Shaping a nanobody against a DUF3108 domain

How can a nanobody cover a site that is greasy and polar at once? On this DUF3108 domain-containing protein from candidate-phyla bacteria, helices and strands present aromatic and aliphatic side chains among arginines and amides. Burying the former is generally favorable, while burying the latter costs them their hydrogen bonds to water.

The target sequence: MRRARSCRWWFSVLAAALSLTWISPLDALLLTLTPRDRDEAMRAGRRSVFDESWGGEWRVDAGAGQAVTVMTPFHRLALAARNSAFQDRELKPRDVEALLKEQTGRLVFWATLRGRRVDFARYYVPALVAGREEIKASFSQNERTALRDEGGQYTARCQYVFPMESLDPRATVTLLVRDAEEQVVAKFTVDLSAMR

The starting nanobody: QVQLQESGGGLVQAGGSLRLSCAASGRTFSIKREGWFRQAPGKEREFVAAIYVSGGSTNYADSVKGRFTISRDNAKNTVYLQMNSLKPEDTAVYYCAAQVQLNPLIFNIYWGQGTQVTVSS

Computed backbone of the complex, before any changes:
Amino acid sequence: MRRARSCRWWFSVLAAALSLTWISPLDALLLTLTPRDRDEAMRAGRRSVFDESWGGEWRVDAGAGQAVTVMTPFHRLALAARNSAFQDRELKPRDVEALLKEQTGRLVFWATLRGRRVDFARYYVPALVAGREEIKASFSQNERTALRDEGGQYTARCQYVFPMESLDPRATVTLLVRDAEEQVVAKFTVDLSAMR
Amino acid sequence: QVQLQESGGGLVQAGGSLRLSCAASGRTFSIKREGWFRQAPGKEREFVAAIYVSGGSTNYADSVKGRFTISRDNAKNTVYLQMNSLKPEDTAVYYCAAQVQLNPLIFNIYWGQGTQVTVSS
Repeated sequence: MRRARSCRWWFSVLAAALSLTWISPLDALLLTLTPRDRDEAMRAGRRSVFDESWGGEWRVDAGAGQAVTVMTPFHRLALAARNSAFQDRELKPRDVEALLKEQTGRLVFWATLRGRRVDFARYYVPALVAGREEIKASFSQNERTALRDEGGQYTARCQYVFPMESLDPRATVTLLVRDAEEQVVAKFTVDLSAMR
Repeated sequence: QVQLQESGGGLVQAGGSLRLSCAASGRTFSIKREGWFRQAPGKEREFVAAIYVSGGSTNYADSVKGRFTISRDNAKNTVYLQMNSLKPEDTAVYYCAAQVQLNPLIFNIYWGQGTQVTVSS
């Protein structure tokens, strides 16, 4: 009677407290990278060289061959480490600082869009919806002459940059792309809590 | 998509030579770099050599410098690895890899199936 009751109650309380502590969202968007985060990003990038499918953490598919890749500080550093694998050399601390400084305060979207004309994306305008707020891009560049794919459609790659400082790193946001007539032609639902 | 096919592997005696080839097909216009990696039994895959498509800059692992030469025939979309003065420790499956740029920052890495190189004592 003594052994079973006190052990079960004590373990249950400790387990519940540890479970609540361990539920903390470690995988959410990292607005800034700690030294540990930088080490983790560089390790992930180095290991990813042998994984052709790597990068799904930051990829959002919208169907019909359309997708966006989200460039976060963590993803940017991981990509740099992945790239350095072809050179058999480590990133220097100063190179890490430079690329993170360039990324600071920015959330970058690389969109792969499809259309029926070679110039379909030329005048596209992005917006980022966060809660009730619609945020304008701080930089936008559409591929002006799209490449024809095997299916007879055209693929354009577009870069859209937004200020990151106003975003909730655990929010779900929506990237909207509108044409010249202000019609929504692409929509990506992005869960920032599911990516670093 | 890019498909890579290696050839030229085989059995060779120590001190001998082999030339590996890797033919690239598909959307090859976006290839920035190509390289060779190898995996010995019980080891992780390791870098051997790489070459930039533009400019022909090369890089080598220290263990192969002076013995191995990477080169590229741009017209054929084919990369070569000339392996001289082979040692038993060069025994591995050799993989061709291609870095395909999607944009200035984002890229995919494609891999061949591998070709076996065995260096006997």

All structures and effects here come from comparing computed interfaces, and none is measured. Numbering is sequential along each chain, not by an antibody scheme. Each round is compared with the template, the best design so far.

Is Q99F, in the binder's CDR3, predicted to bind less or more tightly than the starting template?

Result: Far less tightly, so the template stays. Q99 hydrogen-bonds to target N83 and rests against target F86. Phenylalanine touches both but cannot make that bond, and its rigid ring may be too bulky here.

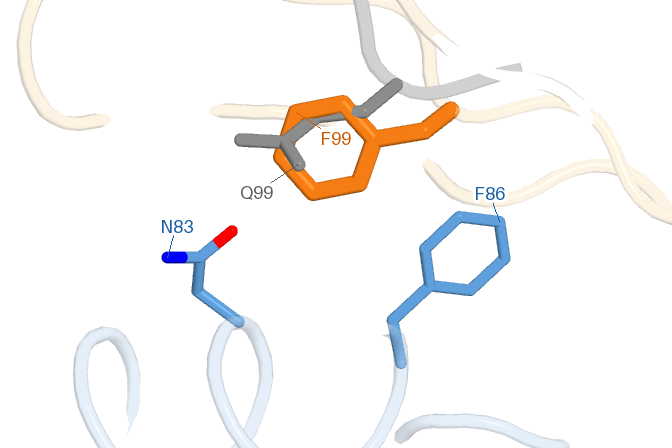
Q99F beside target N83 and F86, with the old side chain gray, the new one orange and target residues blue. These views use one predicted model apiece and draw its polar contacts as dashes; the text follows the consensus of the predictions, so the two can differ.

Does predicted binding get worse or better with L105G, also in CDR3?

Result: Worse, and the substitution is dropped. Leucine lies against target M71 and R76, whereas glycine offers only a backbone hydrogen bond to R76. Removing the side chain probably sacrifices useful contact and loosens the loop.

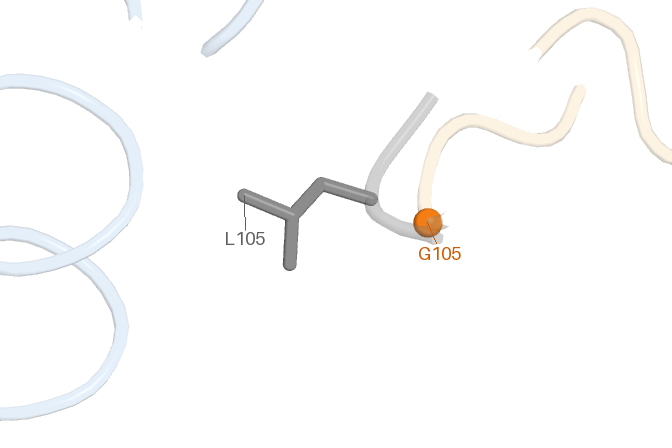
L105G, with the old binder laid onto the new pose and no target residue near enough to draw.

Is G35V, in CDR1, likely to strengthen binding?

Result: No, it is predicted to be about neutral and is not kept. Valine reaches target F86, which glycine only grazes, but binder F47 loses its own contact with that ring. One hydrophobic contact seems to replace another.

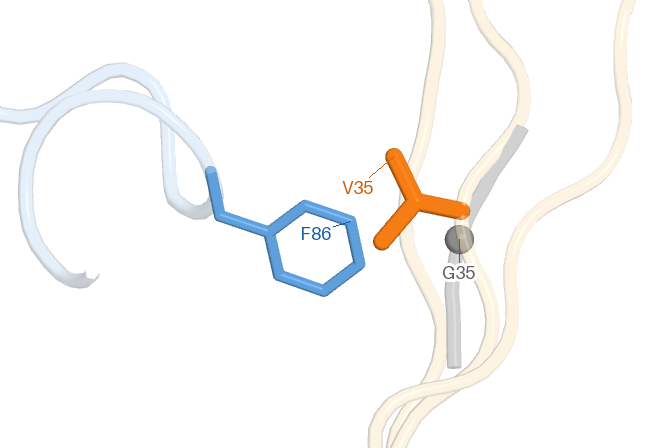
G35V beside target F86.

Are N103M and I109E, both in CDR3, a predicted improvement or regression?

Result: A large regression, so neither is kept. M103 retains asparagine's contact with target W110 and adds target R157. E109 forms a salt bridge with target R82 but loses isoleucine's contact with target V49. Placing a charge beside target F86 may be costly, though the two effects cannot be separated.

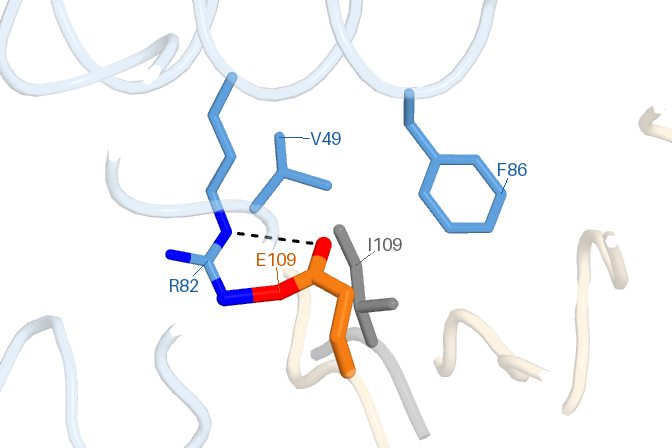
I109E with target V49, R82 and F86.

Is a variant with P104S and I106L in CDR3 expected to bind less or more tightly?

Result: More tightly, and it becomes the template. Serine largely gives up proline's contact with target W110. Leucine meets the same target residues as isoleucine, T69, M71 and W110, while binder F107 gains target L79. A less constrained loop may settle better, but neither substitution can take sole credit.

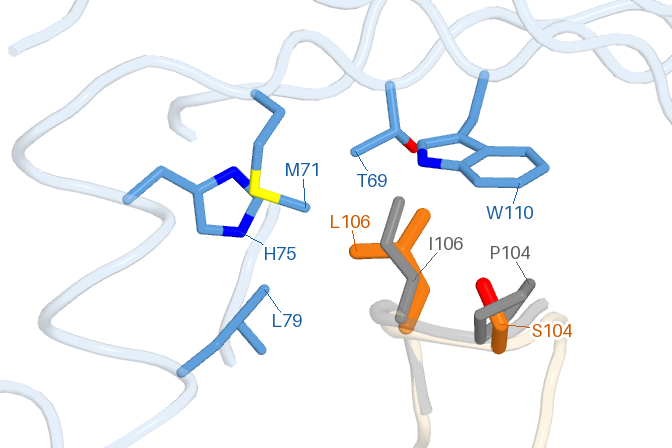
I106L and P104S near target T69, M71, H75, L79 and W110.

Does N108D, in CDR3, make predicted binding worse or better?

Result: Most likely neither, and the template stands. Both side chains only brush target R82, so the added negative charge finds no salt bridge.

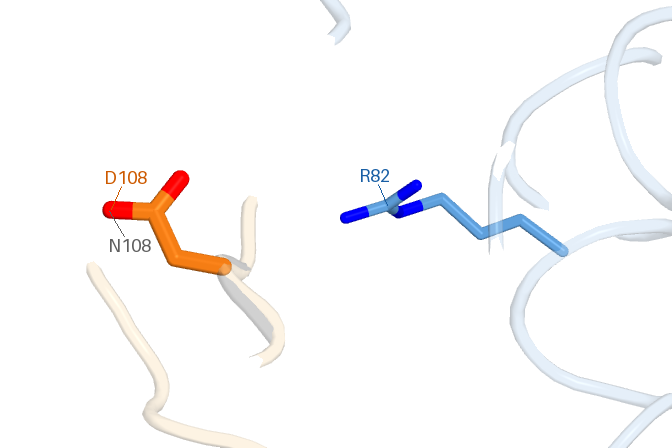
N108D near target R82.

Are L106V and I109L, in CDR3, likely to strengthen binding?

Result: No, they are predicted to weaken it greatly and are discarded. The shorter valine loses target W110 and only skims target T69, M71 and L79. L109 keeps isoleucine's partners, but binder R33 and Q99 each lose a hydrogen bond to target N83. Underfilling position 106 is a plausible cause, although the new branching at 109 may contribute.

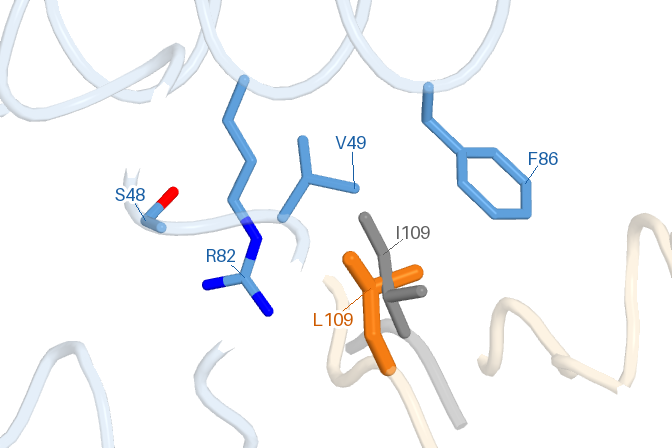
I109L among target S48, V49, R82 and F86.

Is R27S in CDR1, with N108V and Y110K in CDR3, a predicted improvement or regression?

Result: A regression, so the template is unchanged. Serine gives up the salt bridge from R27 to target E150. Binder positions 108 and 110 remain marginal, near target R82 and E52 respectively. The lost charge pair is the most visible explanation, but it is not tested alone.

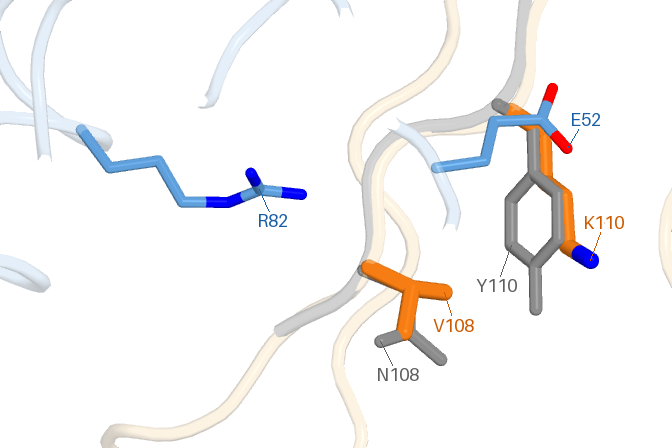
N108V and Y110K near target E52 and R82.

With R33K in CDR1 and F107I and Y110T in CDR3, is the binder expected to hold less or more tightly?

Result: Far less tightly, and all three are dropped. In the template, R33 hydrogen-bonds to target N83 and lies against target F86, F107 covers target L79, R82 and N83, and Y110 hardly reaches the target. The variant has no reliable modelled placement, so contacts cannot explain the loss.

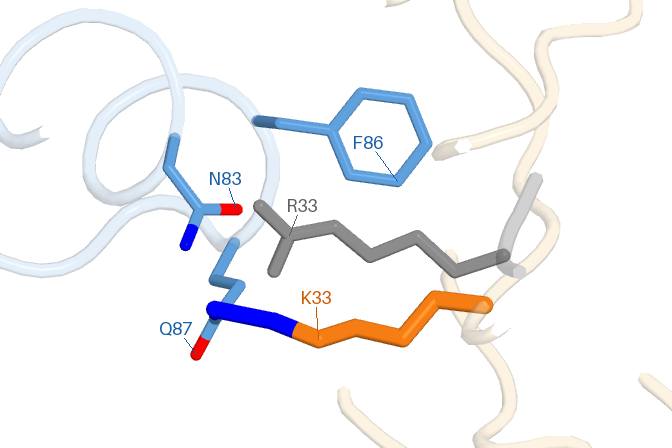
R33K with target N83, F86 and Q87.

Does predicted binding get worse or better with R33P in CDR1 and N103F in CDR3?

Result: Worse, and neither is kept. Proline cannot supply arginine's hydrogen bonds to target N83 and makes no lasting contact. F103 adds target R157 to its contact with target W110, but binder L106 and F107 lose target M71 and L79 respectively. Either substitution might be unseating the loop.

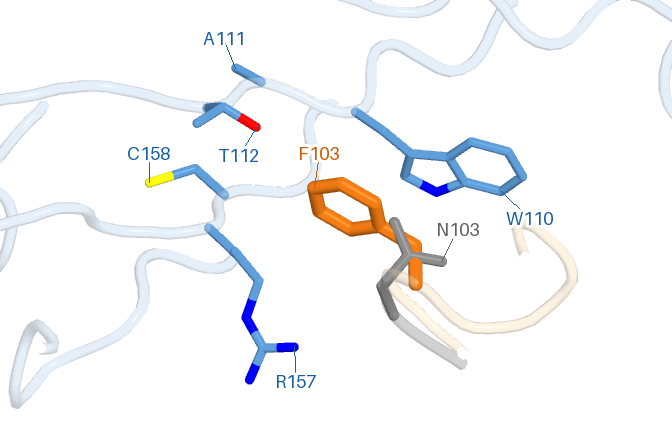
N103F beside target W110, A111, T112, R157 and C158.

Is L106F, in CDR3, likely to strengthen binding?

Result: No, it is predicted to weaken it, so leucine stays. The ring keeps target T69, M71 and W110 and adds L79. However, binder F107 loses L79, and binder L105 shifts from M71 to W110. The larger side chain appears to displace its neighbors.

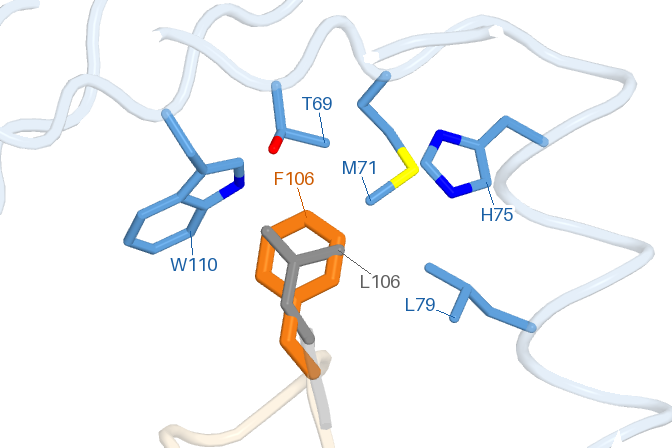
L106F among target T69, M71, H75, L79 and W110.

Is L105D, in CDR3, a predicted improvement or regression?

Result: An improvement, and it joins the template. Leucine simply rests against target M71 and R76. Aspartate keeps the M71 contact, forms a salt bridge with R76 and hydrogen-bonds to target W110. A carboxylate probably suits this spot because both the arginine and the indole NH offer it partners.

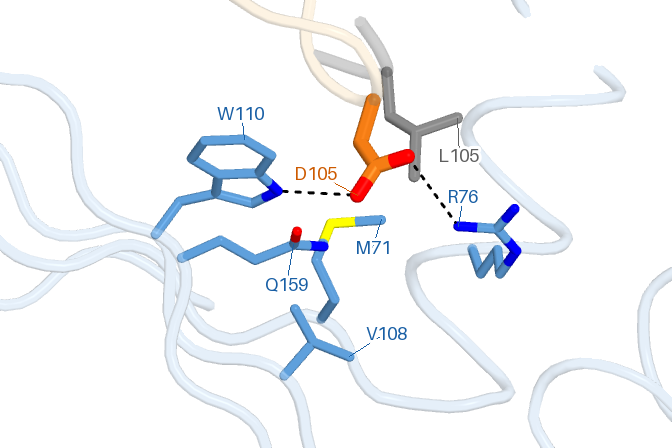
L105D with target M71, R76, V108, W110 and Q159.

Is a variant with A97L, L106F and F107Y, all in CDR3, expected to bind less or more tightly?

Result: Far less tightly, and it is set aside. L97 touches target F86 as alanine does, while binder I109 loses that ring. F106 leaves target M71 and W110, touching T69 and L79. Y107 adds hydrogen bonds to the target backbone at L79 and N83, but three enlarged side chains may crowd the interface.

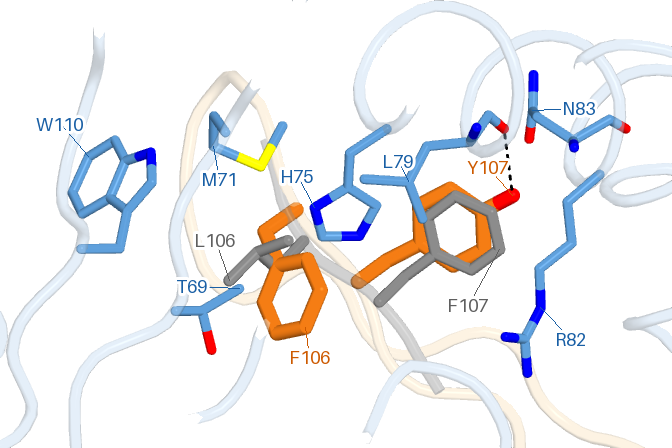
L106F and F107Y near target T69, M71, H75, L79, R82, N83 and W110.

Does predicted binding get worse or better with Y52H in CDR2 and Q99L and F107T in CDR3?

Result: Better, and all three enter the template. Histidine loses tyrosine's hydrogen bond to target Q87. L99 lies against target N83 and F86 without glutamine's bond to N83, and binder R33 also stops bonding to N83. T107 gives up target L79 and R82 but supplies its own hydrogen bond to N83, while binder D105 gains one to target Q159. Threonine may cover the polar role that leucine vacates, though no substitution is isolated.

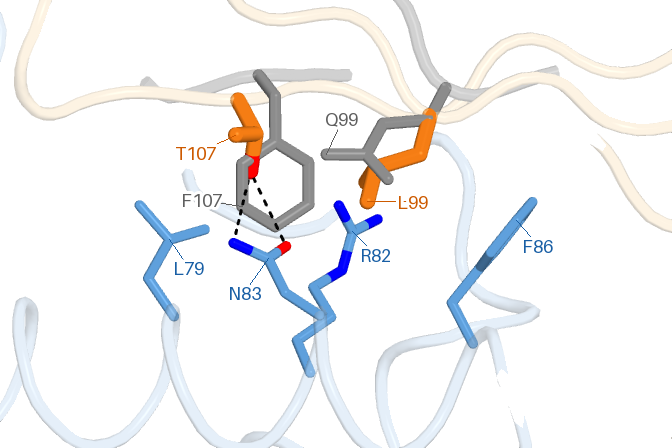
F107T and Q99L with target L79, R82, N83 and F86.

Are D105E and L106I, in CDR3, likely to strengthen binding?

Result: No, they are predicted to be about neutral and are not adopted. Glutamate keeps the salt bridge to target R76 and the hydrogen bond to target W110, though not the one to Q159. Isoleucine keeps leucine's partners. Charge and hydrophobic bulk are preserved, which may explain the tie.

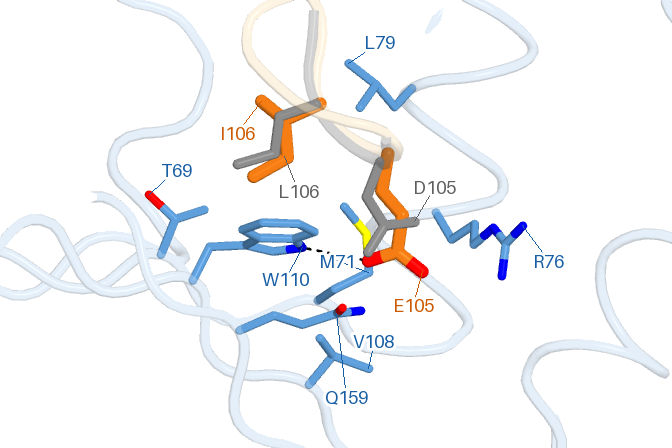
D105E and L106I among target T69, M71, R76, L79, V108, W110 and Q159.

The best design overall carries Y52H, Q99L, P104S, L105D, I106L and F107T. It is predicted to bind far better than the starting nanobody, with a confidently modelled interface.

Its sequence: QVQLQESGGGLVQAGGSLRLSCAASGRTFSIKREGWFRQAPGKEREFVAAIHVSGGSTNYADSVKGRFTISRDNAKNTVYLQMNSLKPEDTAVYYCAALVQLNSDLTNIYWGQGTQVTVSS

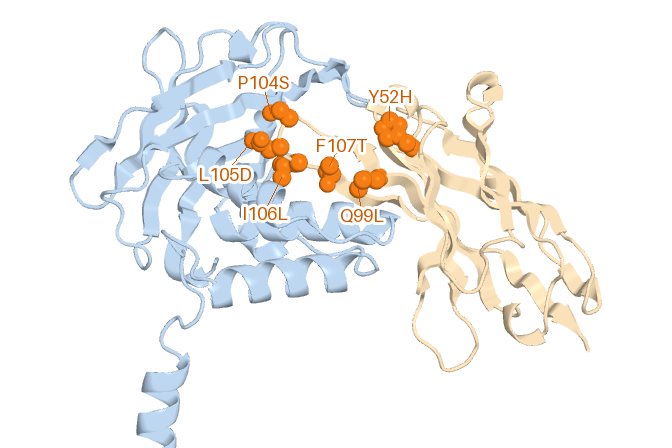
The final complex, with the target pale blue, the binder pale orange and side chains that differ from the start as orange spheres.

What does this target want? The predictions favor hydrophobic cover for target V49, F50 and F86, shared among binder framework residues F37, F47 and W111 and CDR3 residues A97, L99 and I109. They favor an acid at binder 105, facing target R76 and W110, and leucine or isoleucine at 106, against target T69, M71 and W110. Target N83 keeps a hydrogen-bond partner, supplied by threonine at binder 107 in the best design, and binder R33 and N59 bond to target Q87.

The predictions argue against glycine at binder 105 and phenylalanine at 99 or 106. With less certainty, because these substitutions come in groups, they discourage valine at 106 and replacing R27, R33, N103 or I109. Added contacts tend not to pay when neighboring residues lose theirs.